# Mutating a nanobody against a glyoxalase family protein

The target is a glyoxalase/bleomycin resistance/dioxygenase family protein.

Target sequence: MHANIARYGIILNSENFDECVAFYRDLFGLRELFKRDEDGFRLTCLEYGDGYLMIEQGGKAKSGIKSPEEGSFKLRFNVEDMAEALAKIRAWGIDAVITKNAWGRTINISDPDGNRVGVRDEAGFALQINA

Starting nanobody, numbered sequentially along the chain: QVQLVESGGGLVQPGGSLRLSCAASGITSRNYVMGWYRQAPGKQRELVARSLAGDRTNYADSVKGRFTISRDNDKSTVYLQMNSLKPEDTAVYYCNIKEYFTDDGREEDSWGQGTQVTVSS

This is the structural model for those sequences.
């Protein structure tokens, strides 16, 4: 029995705020739920599967990819079509490849602040959880 | 097959301006990048500017603040506005499109024939 959680949420604190909002909203096509600007503090809340991803001003960007020590969380997007995702990521200007693993396929990229972001084949994930 | 037609090159004095244009036809992928590269005599072809998805742009450090890439509403024509031109900008400028396809990560690279830009007093 879980604790009657109605939905999940992640807050991402971002130094390169506008760039990160565009990255998540426009590259991944996430619907904007709402935004606020309260005395120069901005946030944008995006749909994220059955939960939400709220991007807030703050945080610290890195030129390059943050290590797990610099950022313990890694956002993951499970998609139906990995080849389409790759083509969209490349058109966004990100040099990426599909990595094939025994358990499934992944694409590993970073957002404009250097946070790790993963894309994962949903079919492979579904097989893992139903095995 | 993608066809690229460049125009707008020429001879200009230092400090002058030129506007290059590149009209594309035959684009078949929904996912593509258009841009400008240049090649001076005896040098390798180098990136000048790219027009990326999401109305984003990317510039070589040597041209930032002086050059602006843009495109028209139908996205089939890109422009390069070149201001404050210097002798070191002298090169053949090439329009490029790279199309990204969903079959095995296939990419197709297409190039225009190039247009000469000469900056000389």
């Amino acid at each position: 029995m879980h604790a009657n959680i109605a939905r999940y949420g992640i807050i991402l604190n971002s130094e390169n705020f506008d760039e990160c909002v565009a990255f998540y909203r426009d590259l991944f096509g996430l619907r904007e739920l709402f935004k606020r600007d309260e005395d120069g503090f901005r946030l944008t809340c995006l749909e994220y599967g059955d939960g939400y991803l709220m991007i807030e001003q703050g945080g610290k960007a890195k030129s390059g990819i943050k290590s797990p020590e610099e950022g313990s969380f890694k956002l993951r997007f499970n998609v139906e079509d990995m080849a389409e995702a790759l083509a969209k990521i490349r058109a966004w200007g990100i040099d990426a490849v599909i990595t094939k693993n025994a358990w499934g396929r992944t694409i590993n990229i970073s957002d404009p602040d250097g946070n790790r972001v993963g894309v994962r084949d949903e079919a492979g994930f579904a097989l893992q959880i139903n095995a | 097959q993608v066809q690229l037609v460049e125009s707008g090159g020429g001879l200009v004095q230092p400090g002058g301006s030129l506007r290059l244009s590149c009209a594309a036809s035959g684009i078949t992928s929904r996912n593509y990048v258009m841009g400008w590269y240049r090649q001076a005599p005896g040098k390798q072809r180098e990136l000048v500017a790219r027009s990326l998805a999401g109305d984003r742009t990317n510039y070589a450090d040597s041209v930032k603040g002086r050059f602006t890439i843009s495109r028209d509403n139908d996205k089939s024509t890109v422009y390069l506005q070149m201001n404050s031109l210097k002798p070191e900008d002298t090169a053949v400028y090439y329009c490029n499109i790279k199309e990204y396809f969903t079959d095995d990560g296939r990419e197709e690279d297409s190039w225009g024939q190039g247009t000469q830009v000469t900056v000389s007093s």

All structures here, and all verdicts on whether a mutation helps, hurts or leaves binding alone, are computed rather than measured.

Step 1. The mutation is T to F at position 102, in the nanobody's CDR3, where the threonine rests against target residues A83 and E84. It comes out far behind the starting sequence in the prediction. The variant cannot be placed reliably on the target, so there are no new contacts to read. A phenyl ring may simply be too large this close to the helix.

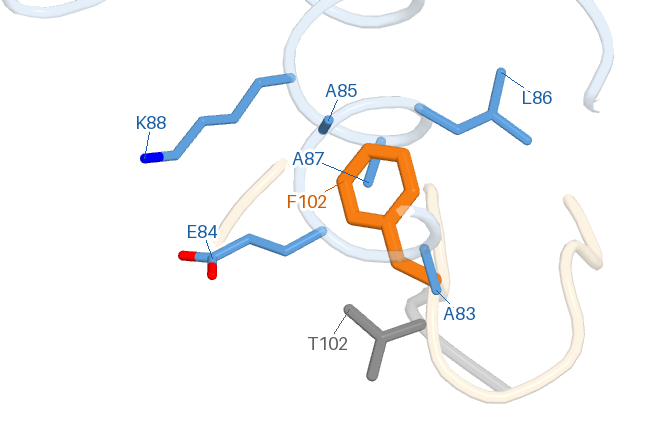
T to F at position 102, overlaid on the parent's pose beside target residues A83 to K88, with the old side chain gray, the new one orange and the target blue. Throughout, dashed lines are the polar contacts of just the one model drawn; the description keeps to bonds found in a majority of the models.

Step 2. Also in CDR3, Y to L at position 100 replaces a ring that lies across the target's A87, R90 and A91. This is predicted to weaken binding severely. No dependable model of the complex emerges, but a short, branched leucine probably cannot cover the two alanines and the arginine as a flat ring does.

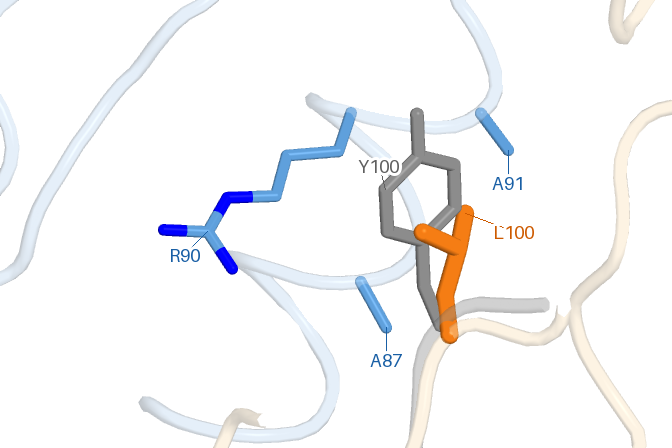
Y to L at position 100, with target residues A87, R90 and A91.

Step 3. E to W at position 107 exchanges the CDR3 glutamate that forms a salt bridge with target R90. Predicted binding is essentially unchanged, and the parent sequence, the best so far, stays as it is. The tryptophan only grazes R90. The lost bridge may be worth little, as is common for ion pairs exposed to water.

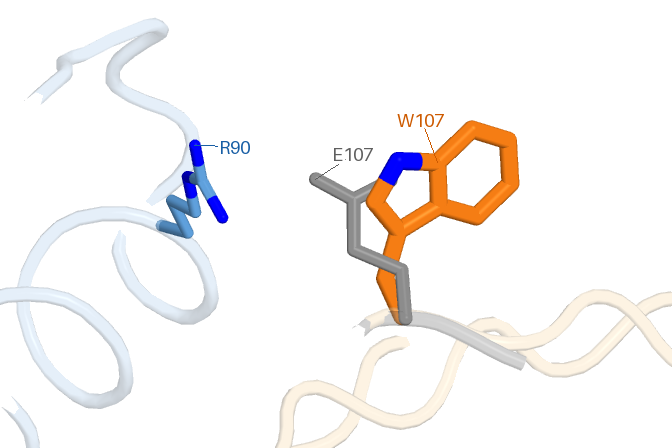
E to W at position 107, beside target R90.

Step 4. In CDR1, N to D at position 31 alters a residue that sits against the target's A87 and K88. The variant comes out ahead in the prediction and becomes the parent sequence. Aspartate keeps both contacts and adds a salt bridge to K88 in this model. The likely benefit is a negative charge beside the lysine with almost no change in shape.

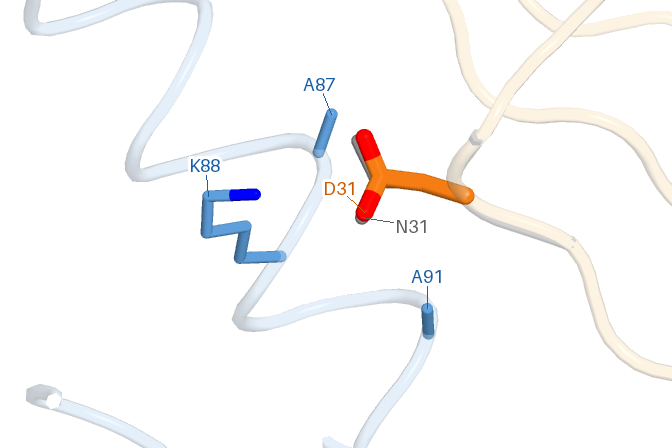
N to D at position 31, with target residues A87, K88 and A91.

Step 5. R to Y at position 56 replaces a CDR2 arginine that leans on target W92 and hydrogen bonds to its backbone. The prediction puts this far behind the parent sequence. The binding geometry becomes uncertain. Presumably a rigid tyrosine cannot reach the backbone while lying against the tryptophan, as the long, flexible arginine does.

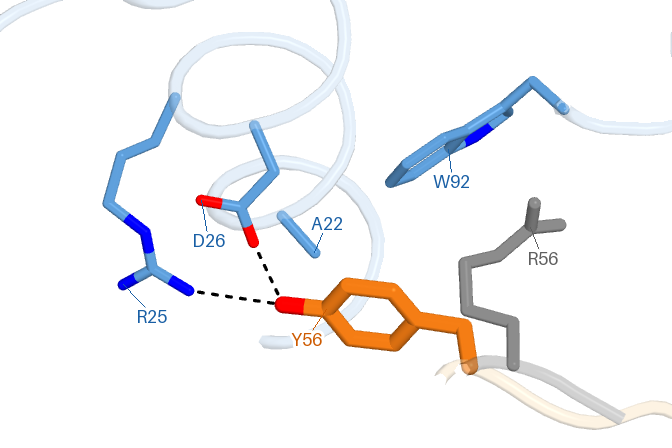
R to Y at position 56, with target residues A22, R25, D26 and W92.

Step 6. Nearby, G to T at position 54 adds a side chain where the nanobody only brushes target W92. A large loss of binding is predicted. The model settles on no convincing arrangement, and so slight an original contact does not explain the loss. The CDR2 turn may need a backbone conformation that glycine adopts easily and a beta-branched residue resists.

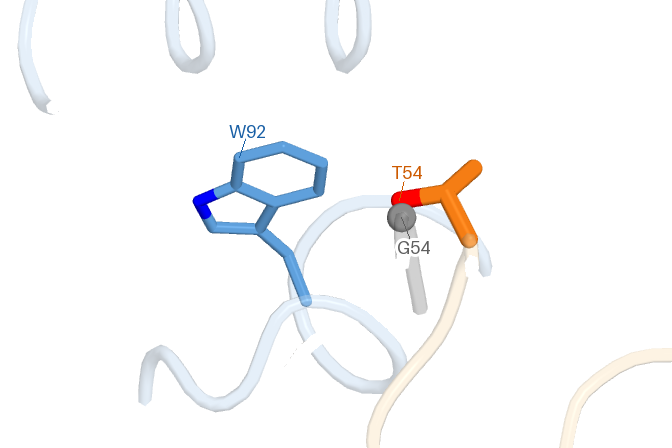
G to T at position 54, beside target W92.

Step 7. L to Y at position 52 enlarges the CDR2 residue that lies against target G93. This is predicted to weaken binding, so leucine stays. The tyrosine touches both W92 and G93, and the contacts alone do not account for the result. Fitting the ring may cost more than its extra surface returns.

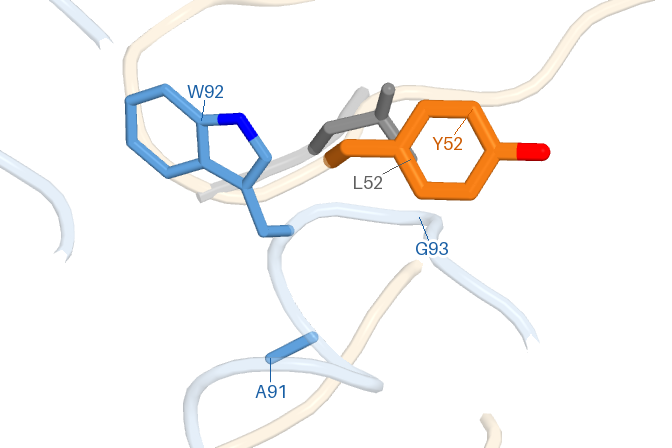
L to Y at position 52, with target residues A91, W92 and G93.

Step 8. Back in CDR1, V to N at position 33 puts an amide where valine meets target A91. The variant falls behind the parent sequence in the prediction. Asparagine still touches A91 and gains a hydrogen bond to its backbone. That bond probably fails to repay the cost of stripping water from a polar group next to the alanine's methyl.

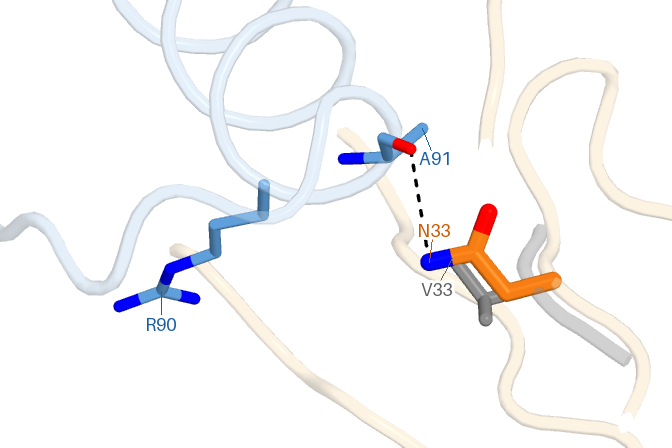
V to N at position 33, with target residues R90 and A91.

Step 9. Y to F at position 100 removes the hydroxyl from the ring covering the target's A87, R90 and A91. The mutation is predicted to strengthen binding, and F100 joins D31 in the parent sequence. Phenylalanine touches the same residues. Taken with the leucine result, this suggests that the ring does the work, while the hydroxyl is a burden on a largely nonpolar patch.

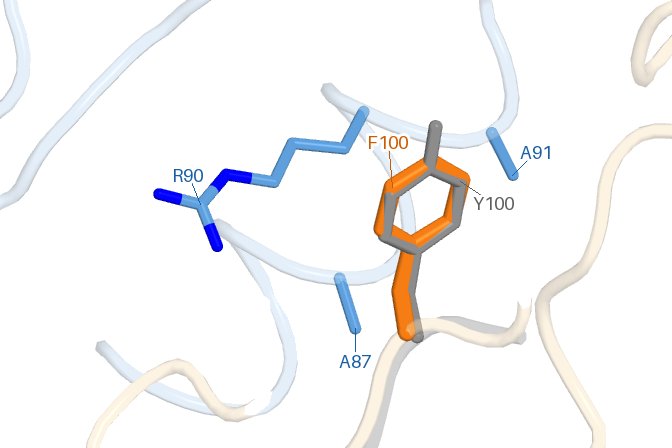
Y to F at position 100, with target residues A87, R90 and A91.

Step 10. F to E at position 100 trades that ring, and its contacts with target A87, R90 and A91, for an acidic side chain. Predicted binding weakens sharply, and phenylalanine is kept. There is no trustworthy structure to inspect. Glutamate could in principle pair with R90, but losing the ring and setting a charge against the alanines likely outweighs any such attraction.

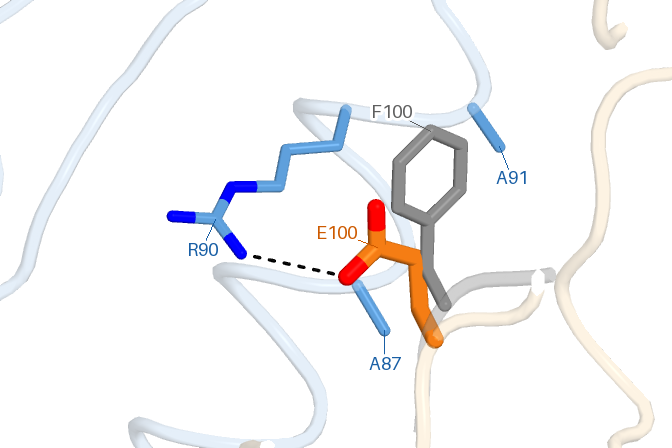
F to E at position 100, with target residues A87, R90 and A91.

Step 11. G to T at position 105 changes a CDR3 residue whose backbone hydrogen bonds to target R90. It comes out level in the prediction and is not carried forward. Threonine preserves the bond and also reaches the target's A83 and L86. The backbone seems to be what matters here, with room for a small side chain but little net reward for one.

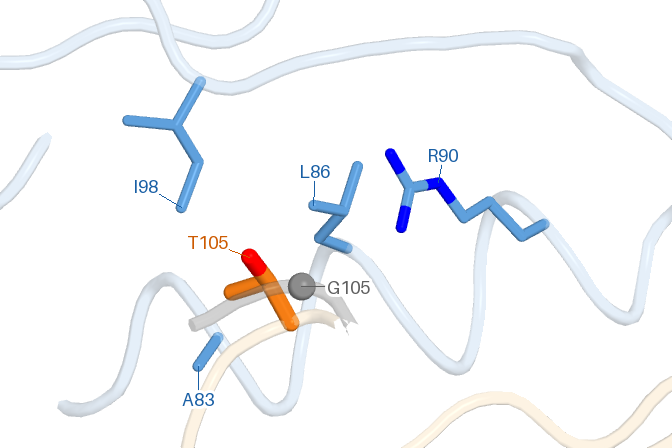
G to T at position 105, with target residues A83, L86, R90 and I98.

Step 12. N to E at position 58 introduces a charge at a CDR2 site with no persistent target contact. The prediction hardly moves, and the parent sequence keeps its asparagine. Glutamate finds no lasting partner either, which is probably why the exchange makes so little difference.

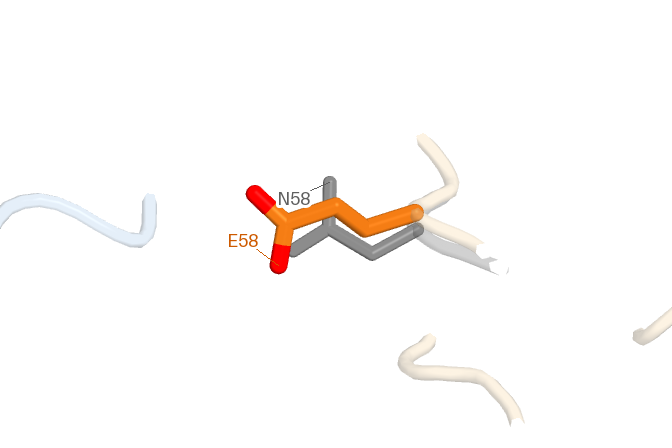
N to E at position 58, with no target residue near enough to draw.

Step 13. E to Q at position 107 neutralizes the glutamate that, in the current parent sequence, lies along target R90 and pairs with its charge. Binding is predicted to stay about the same, and E107 remains. Glutamine makes only glancing contact with R90. Since tryptophan behaves similarly, this salt bridge appears dispensable.

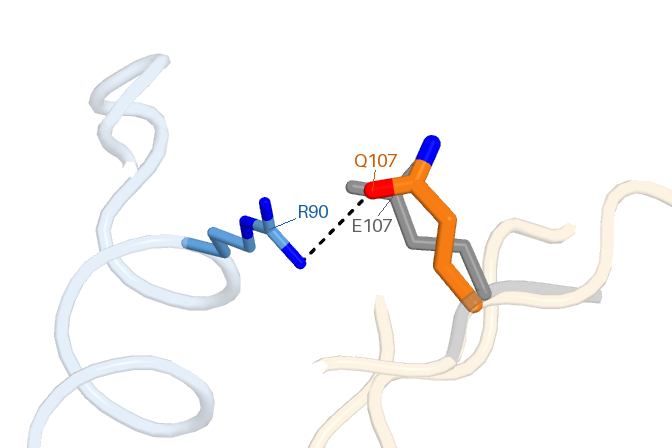
E to Q at position 107, beside target R90.

Step 14. L to Y at position 52 returns, now with F100 present and the leucine touching both W92 and G93 of the target. The variant comes out behind in the prediction and is dropped. Tyrosine contacts the same residues as leucine, leaving no obvious cause. A loss in both backgrounds suggests that the site prefers the smaller aliphatic side chain.

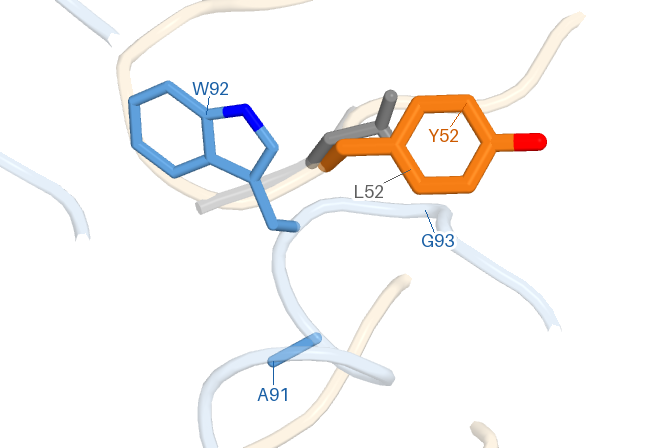
L to Y at position 52 in the F100 background, with target residues A91, W92 and G93.

Step 15. A to K at position 53 lengthens a CDR2 residue that nestles against target A91 and W92 and makes a main-chain hydrogen bond with the backbone of A91. This is predicted to weaken binding greatly. Lysine retains those local interactions, but over in CDR3 the nanobody's T102 loses its contact with target A83. Accommodating a long, charged side chain may shift the way the whole nanobody sits.

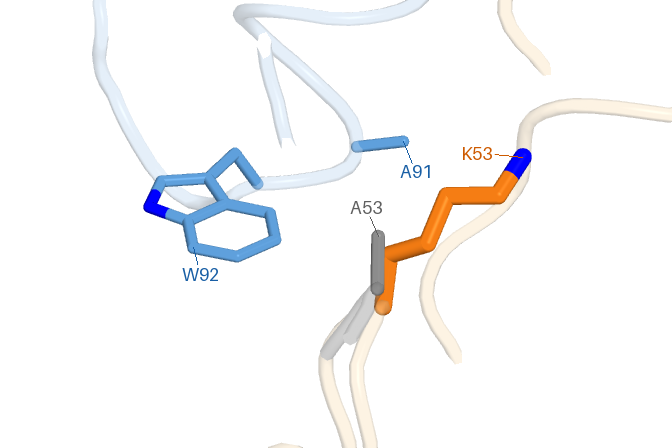
A to K at position 53, with target residues A91 and W92.

The best design overall carries N to D at position 31 and Y to F at position 100. It comes out far ahead of the starting nanobody in the prediction, and its interface is modelled with confidence.

Final sequence: QVQLVESGGGLVQPGGSLRLSCAASGITSRDYVMGWYRQAPGKQRELVARSLAGDRTNYADSVKGRFTISRDNDKSTVYLQMNSLKPEDTAVYYCNIKEFFTDDGREEDSWGQGTQVTVSS

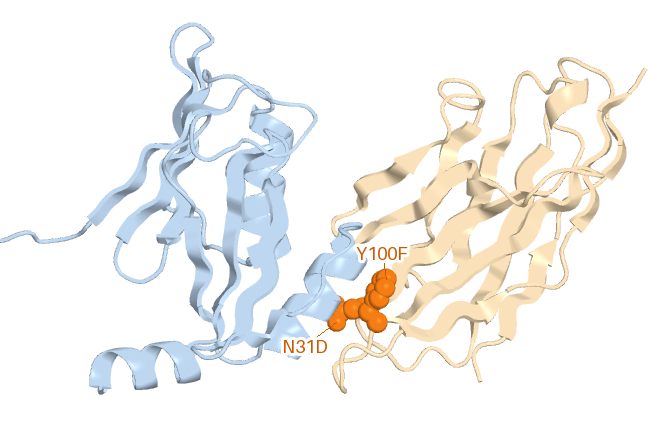
The final complex, with the target pale blue, the nanobody pale orange and the mutated side chains D31 and F100 as orange spheres.

The predictions favor a binder that fits closely over the target's helical surface from A83 to W92 and the loop residue G93. Binder position 100 calls for an aromatic ring across target A87, R90 and A91, with phenylalanine preferred to tyrosine, and leucine and glutamate strongly disfavored. Position 31 favors aspartate near target K88. Their salt bridge does not appear in the final model, so the benefit may lie in general charge complementarity more than in a fixed pair.

Around target A91 to G93, the predictions favor keeping the binder's nonpolar V33 and L52, its small A53 and G54, and R56 with its reach to the backbone of target W92. At the other end, compact T102 is much preferred to phenylalanine. Binder positions 58, 105 and 107 tolerate the substitutions tried without gaining from them, while binder R30, which pairs with target E84, is untested. The things to avoid are added bulk at 52, 53, 54 and 102, and a polar replacement for the nonpolar side chain at 33 or 100, even when it offers a new hydrogen bond or a possible charge pair.